The target is a bacterial MmcQ-like protein: MDFLSTQKYILNKHQAKEMFPSGPDMAVYKVCHKMFATLTAEGGVPRVSLKCDPDLALQLREQYPAVRPGFQMNKKHWNTIILDGSVPSAQIQRMIDHSYQLIVDNLPTADRDRLLAAKP

The starting antibody Fv, with heavy (HC) and light (LC) chains each numbered sequentially: VH: QVQLKESGPGLVAPSQSLSITCTVSGFSLTKKIVNWVRQPPGKGLEWLGMISRSDLTFYNSALKSRLSISKDNSKSQVFLKMNSLHTDDTARYYCAREYDSYLDYWGQGTTLTVSS VL: DIQMTQSPASLSASVGETVTITCRASGNIFDKLAWYQQKQGKSPQLLVYYADFLADGVPSRFSGSGSGTQYSLKINSLQPEDFGSYYCQHDFTDESTFGGGTKLEIK

Modelled complex:
Amino acid sequence: MDFLSTQKYILNKHQAKEMFPSGPDMAVYKVCHKMFATLTAEGGVPRVSLKCDPDLALQLREQYPAVRPGFQMNKKHWNTIILDGSVPSAQIQRMIDHSYQLIVDNLPTADRDRLLAAKP
Amino acid sequence: QVQLKESGPGLVAPSQSLSITCTVSGFSLTKKIVNWVRQPPGKGLEWLGMISRSDLTFYNSALKSRLSISKDNSKSQVFLKMNSLHTDDTARYYCAREYDSYLDYWGQGTTLTVSS
Amino acid sequence: DIQMTQSPASLSASVGETVTITCRASGNIFDKLAWYQQKQGKSPQLLVYYADFLADGVPSRFSGSGSGTQYSLKINSLQPEDFGSYYCQHDFTDESTFGGGTKLEIK
């Protein structure tokens, strides 16, 4: 997946919002005000950072050289994917879904119920 | 219904080893992560390490050379071992369940005294 | 690694007052911050996670706030049961660390 396809997939997540808190070079994606992804193209090769279960995060890093510990993030709970074409699009989509779901599962009950009730 | 309970030796001599057992109920160690935290008398909390669902471990870097965390899923037990004890290791030792990076349930703690 | 500086170290206040406790991180922790309450002789209990989410069962007089490197816990209308120690914790790096704690004494 390239930068634009990754961005589109992230923004298709229910009530995902894009912001640029550190300027145009890094996009931050939030649901209910909590970060579930970052996307940057700084240095020419796009990178996406995603929250991940710690056991799955290590398994993915062993399987894919382009899956690295979260850049400037909690290496236990975050991966960074170098979008160089070596990680299959379906795998990247599953990792985005996983990150989004981890944030939603951690929401206060009222916020989670409101979010889930609004799903088409 | 979630409970964690620590048990340990209470008193040990310097240079010996500590072994503390955390027995959990109300959740499975195949589904949840457990952390270890200690608190010296009259002082703050210090994170020691964690064990994941699949036995992956992370440790406080200052203590890593002396720490070992393991578990037995079938017995619902998590083990903390610390070698080469010093009097500075005197503390109350807690195990706690991780809820997505945060510790939502704590045991009552067990006191270890390291006395020469 | 990320160091947490918690202040004040101790605080005395009367019932009904509002108090604020702060934590400063040595680098950006992206809201990966929790607050814990520890009453004397008891285990810590989670109050706030992800900087501003209240844990289940925590009274609404507690609130968390902040971003980047500066975070706060506010207790409105202080009650006698709020006596104890308060700790922040970051979980932004592989090595989680606690702040030094704030001992809250009720006059």

All structures and binding effects here are computed predictions, and none has been measured.

## Variant 1: LC F53W

Replacing F53 in CDR-L2 with tryptophan leaves predicted binding about the same. Phenylalanine lies against target K34, L107 and P108, and the larger ring also reaches N106. LC Y50 gains contact with target I103, while LC D94 loses a hydrogen bond to the target K76 backbone. The extra bulk brings no clear benefit, so F53 stays.

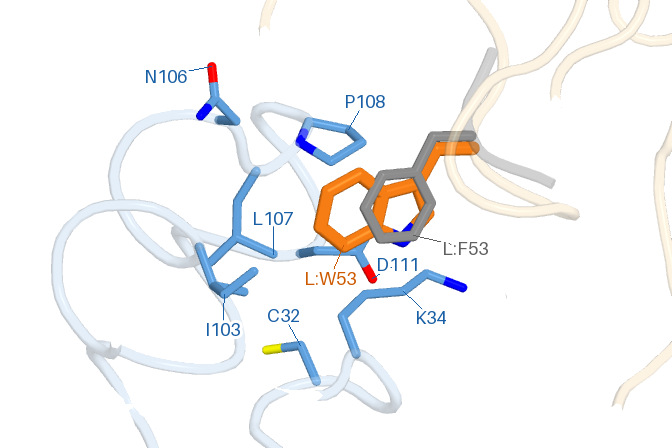
LC F53W near target K34, L107 and P108, with the old side chain gray, the new one orange and target residues blue. These views use one predicted model apiece and draw its polar contacts as dashes; only those that persist from model to model count as bonds in the text.

## Variant 2: HC S52T and F58Y

With S52T and F58Y together in CDR-H2, predicted binding is stronger. Threonine keeps serine's hydrogen bond to target D55, and tyrosine rests on target K76 as phenylalanine did. LC D94 again loses its bond to the K76 backbone. These contacts don't explain the gain, and neither replacement can be credited alone. Both enter the parent sequence.

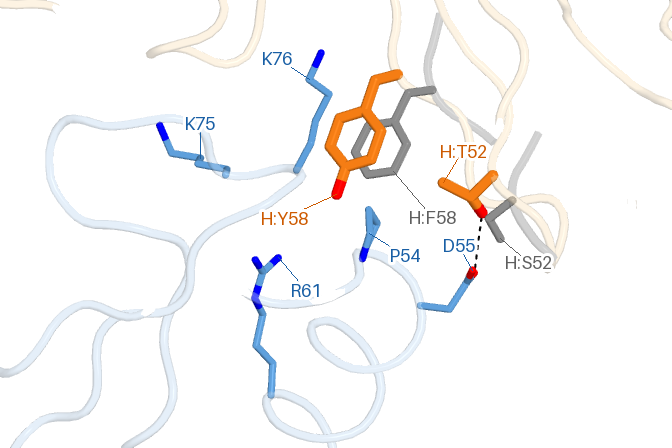
HC S52T and F58Y with target P54, D55, K75 and K76.

## Variant 3: LC D31W and F53W

Combining D31W in CDR-L1 with F53W is predicted to weaken binding. The variant has no reliable modelled pose, so its contacts are unknown. In the parent sequence, LC D31 forms a salt bridge with target K30, which tryptophan cannot do. Since F53W was neutral earlier, D31W is the likelier cause. Neither is kept.

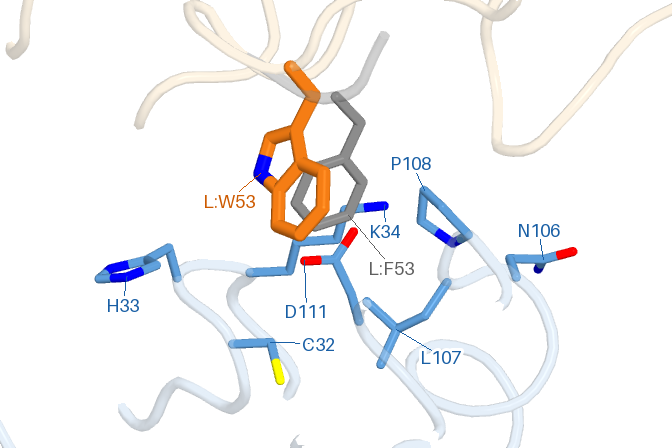
LC F53W beside target K34, N106, L107 and P108.

## Variant 4: LC D52E and F92W

The predicted effect of D52E in CDR-L2 plus F92W in CDR-L3 is negative. LC D52 normally pairs with target K34, while LC F92 touches target Q72 and M73 and hydrogen-bonds to N74, backbone to backbone. Both replacements keep the chemical class but add size, which either site may struggle to accommodate. The variant's placement is too uncertain to tell, and both are dropped.

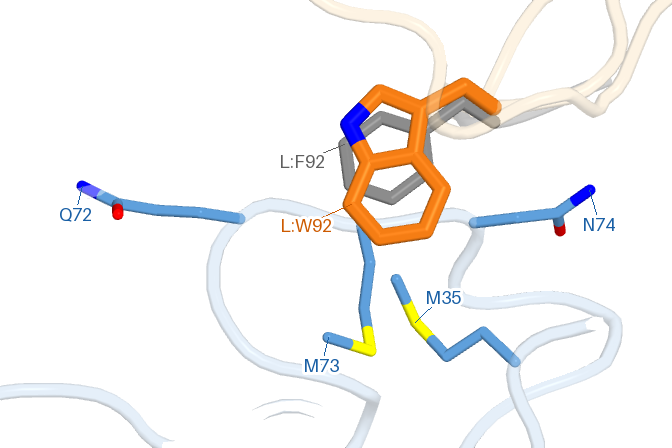
LC F92W with target M35, Q72, M73 and N74.

## Variant 5: HC S101H and LC D91S

Predicted binding is much weaker with HC S101H in CDR-H3 and LC D91S in CDR-L3. In the parent sequence, S101 hydrogen-bonds to target H77, and D91 hydrogen-bonds to target N74 and forms a salt bridge with K76. Histidine may crowd this target loop, and serine removes a complementary charge. Either could be responsible, and no dependable pose emerges. The parent sequence stands.

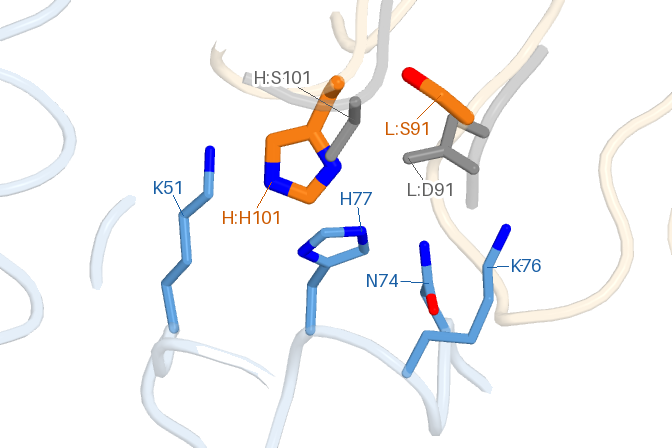
HC S101H and LC D91S laid onto the parent's pose, with target K51, N74, K76 and H77.

## Variant 6: HC Y99F

Y99F, in CDR-H3, is predicted to strengthen binding. Both rings sit against target N106, so that contact does not need the hydroxyl. Elsewhere, HC D100 gains a hydrogen bond to N106, and HC R53 gains a backbone hydrogen bond to target D55. Removing the hydroxyl may let the loops settle more favorably. F99 is carried forward.

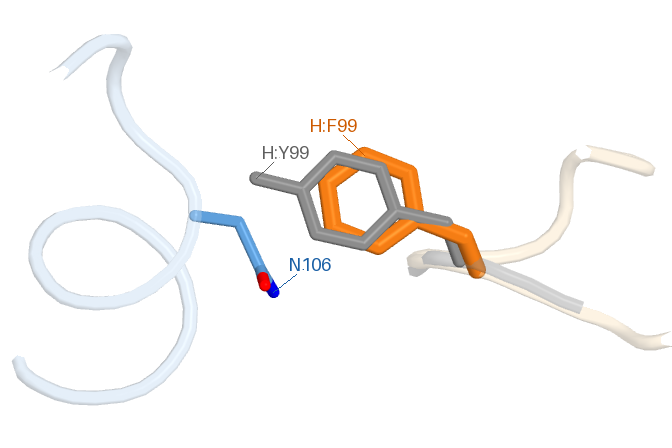
HC Y99F next to target N106.

## Variant 7: HC T52K

For T52K in CDR-H2, the predicted effect is strongly negative. Threonine hydrogen-bonds to D55 on a target helix, whereas the lysine variant cannot be placed with confidence. Lysine might seem a natural partner for aspartate, but it is probably too long for a spot that serine and threonine both fit. T52 remains.

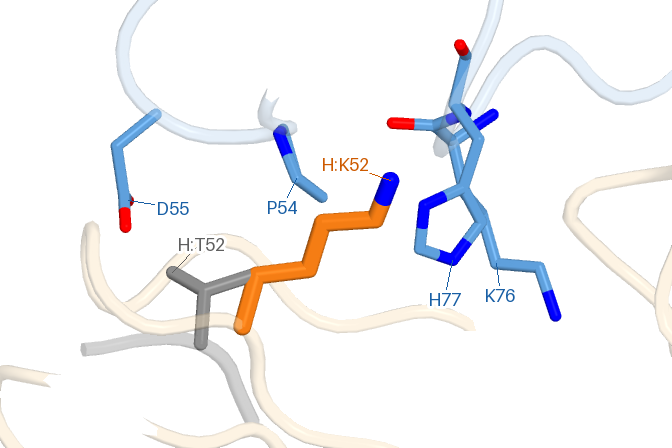
HC T52K laid onto the parent's pose, with target P54, D55, K76 and H77.

## Variant 8: LC F53L

Predicted binding is essentially unchanged by F53L in CDR-L2. Leucine holds on to target K34 and P108 but loses L107, while LC F30 picks up target P21. Together with variant 1, this suggests that the position accepts hydrophobic side chains of varied size. The parent sequence keeps F53.

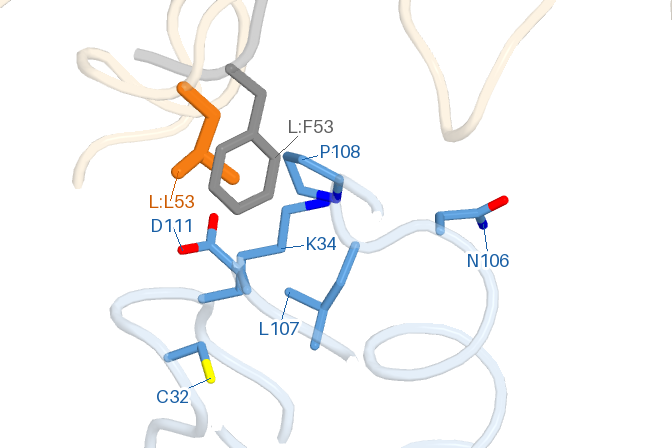
LC F53L with target K34, L107 and P108.

## Variant 9: LC S96T

S96T in CDR-L3 has a neutral predicted effect. Serine and threonine both only graze target K76, so the added methyl probably has little to work with. HC R53 loses some packing against target D55, at no evident cost. The replacement is not adopted.

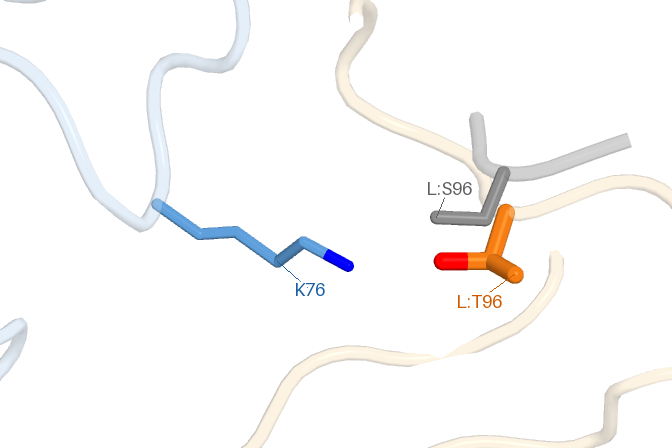
LC S96T near target K76.

## Variant 10: LC D52S

D52S in CDR-L2 is predicted to weaken binding sharply. Aspartate forms a salt bridge with K34 on a target strand, while serine makes no lasting target contact. HC D100 now pairs with K34, and LC F30 reaches target P21. However, D100 loses its hydrogen bond to target N106, HC S101 loses its bond to target H77, and HC R53 no longer packs against target D55. The original charge pair thus seems to help position the wider interface, and D52 stays.

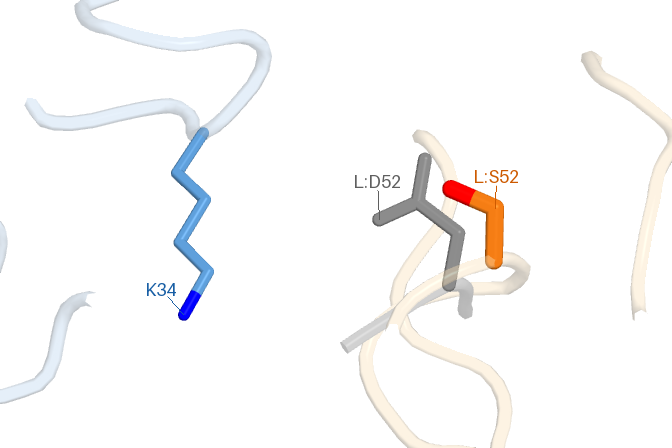
LC D52S beside target K34.

## Variant 11: HC I33K and R53N

Pairing I33K in CDR-H1 with R53N in CDR-H2 makes predicted binding far weaker. HC I33 normally lies against target P54, and HC R53 forms salt bridges with target D53 and D55. The variant puts a charge at the hydrophobic contact and removes one from the acidic patch. Both are plausible causes, but they are not separated and the modelled pose is unreliable. Neither is retained.

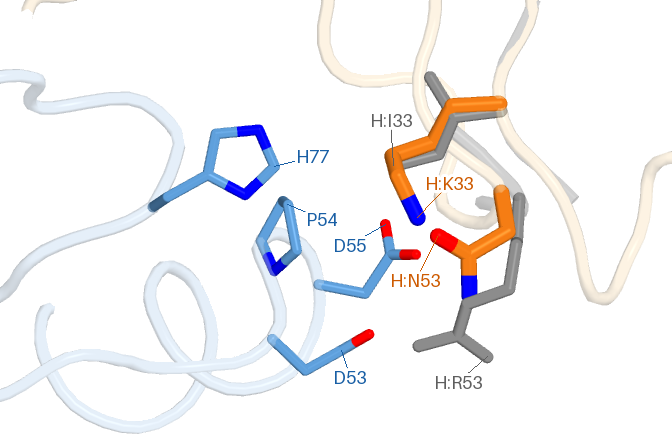
HC I33K and R53N laid onto the parent's pose, with target D53, P54, D55 and H77.

## Variant 12: HC Y58N

Y58N in CDR-H2 has a large negative predicted effect. Tyrosine, like phenylalanine before it, offers a broad face to the long side chain of target K76. Small, polar asparagine probably cannot supply that surface, though the variant gives no trustworthy pose to confirm this. Y58 is kept.

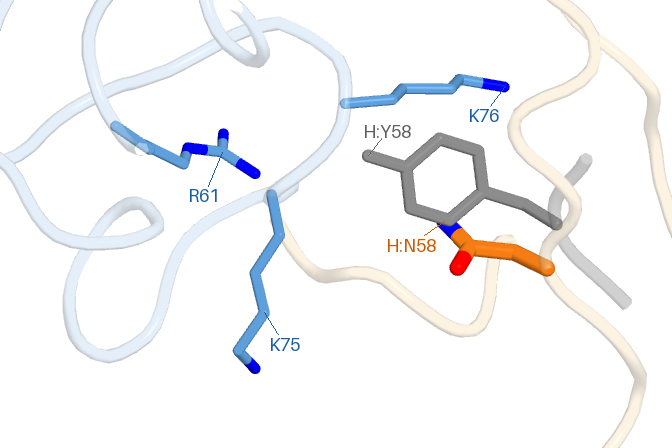
HC Y58N with target R61, K75 and K76.

## Variant 13: LC D31N

With D31N in CDR-L1, predicted binding is much weaker. Asparagine is close to aspartate in shape but cannot form the salt bridge to target K30, and the complex is no longer modelled reliably. The negative charge appears to matter, which also fits the outcome of variant 3. D31 is preserved.

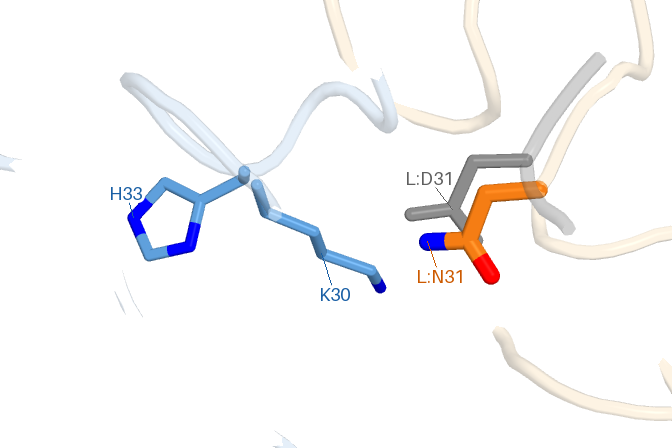
LC D31N near target K30 and H33.

## Variant 14: HC S101T

The predicted effect of S101T in CDR-H3 is positive. Serine both hydrogen-bonds to and touches target H77, while threonine keeps only the packing. HC D100 also loses its hydrogen bond to target N106, and LC F30 gains contact with target P21. The methyl may give a snugger fit, but the contacts alone don't account for the gain. T101 joins the parent sequence.

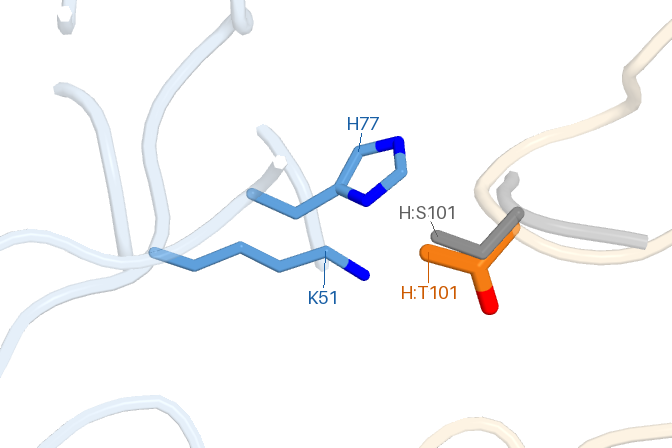
HC S101T with target K51 and H77.

## Variant 15: LC K32M

K32M in CDR-L1 makes predicted binding stronger. Lysine places its positive charge close to target K51, whereas methionine, similarly long but neutral, nestles against target W78. Relieving repulsion while adding hydrophobic contact is the likely explanation. LC F30 loses target P21 and LC D31 loses its salt bridge to target K30, so that bridge may not be the whole reason aspartate was favored. M32 is kept.

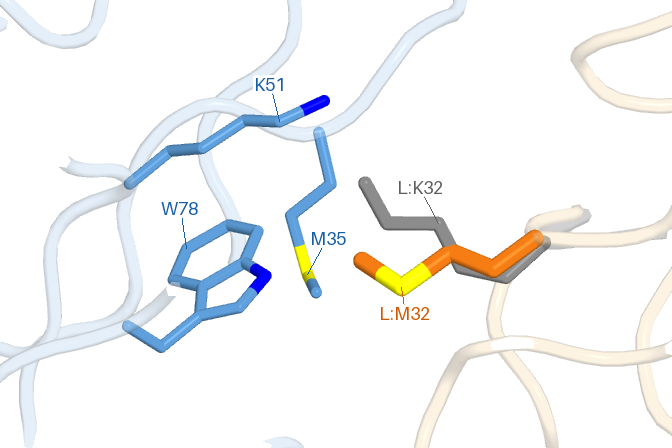
LC K32M with target M35, K51 and W78.

## The resulting design

The best design carries HC S52T, F58Y, Y99F and S101T with LC K32M. Its interface is modelled with confidence, and predicted binding is far stronger than at the start.

Its sequence is: VH: QVQLKESGPGLVAPSQSLSITCTVSGFSLTKKIVNWVRQPPGKGLEWLGMITRSDLTYYNSALKSRLSISKDNSKSQVFLKMNSLHTDDTARYYCAREFDTYLDYWGQGTTLTVSS VL: DIQMTQSPASLSASVGETVTITCRASGNIFDMLAWYQQKQGKSPQLLVYYADFLADGVPSRFSGSGSGTQYSLKINSLQPEDFGSYYCQHDFTDESTFGGGTKLEIK

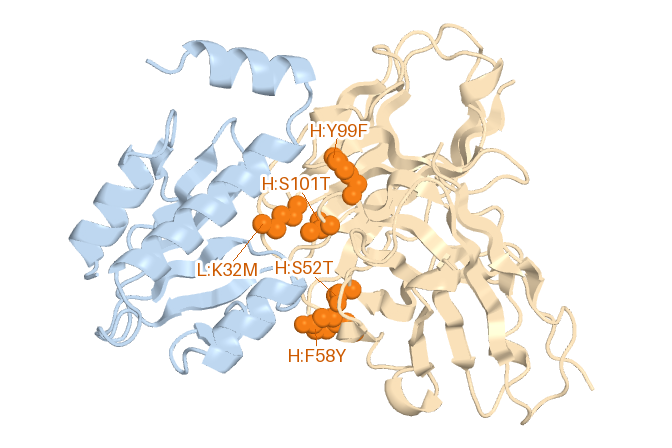
The final complex, with the target pale blue, the binder pale orange and the changed side chains as orange spheres.

## What this target wants

The predictions favor matching the target's charges locally. Its acidic D53 and D55 are met by arginine at HC 53 and a small hydroxyl side chain at HC 52. Its lysine-rich surface favors aspartate at LC 31 and LC 52, while HC D100 pairs with target K51 and a neutral, hydrophobic residue at LC 32 covers target W78.

The modelled packing favors an aromatic ring at HC 58 against target K76, phenylalanine at HC 99 against N106, and threonine at HC 101 against H77. HC I33 covers target P54, and LC D91, F92 and D94 hold the target loop from M73 to K76, although these four were never changed alone. LC 53 and LC 96 tolerate the conservative changes tried.

The predictions argue against neutralizing LC D31 or D52, putting lysine at HC 52 or LC 32, or trading the HC 58 ring for a small polar group.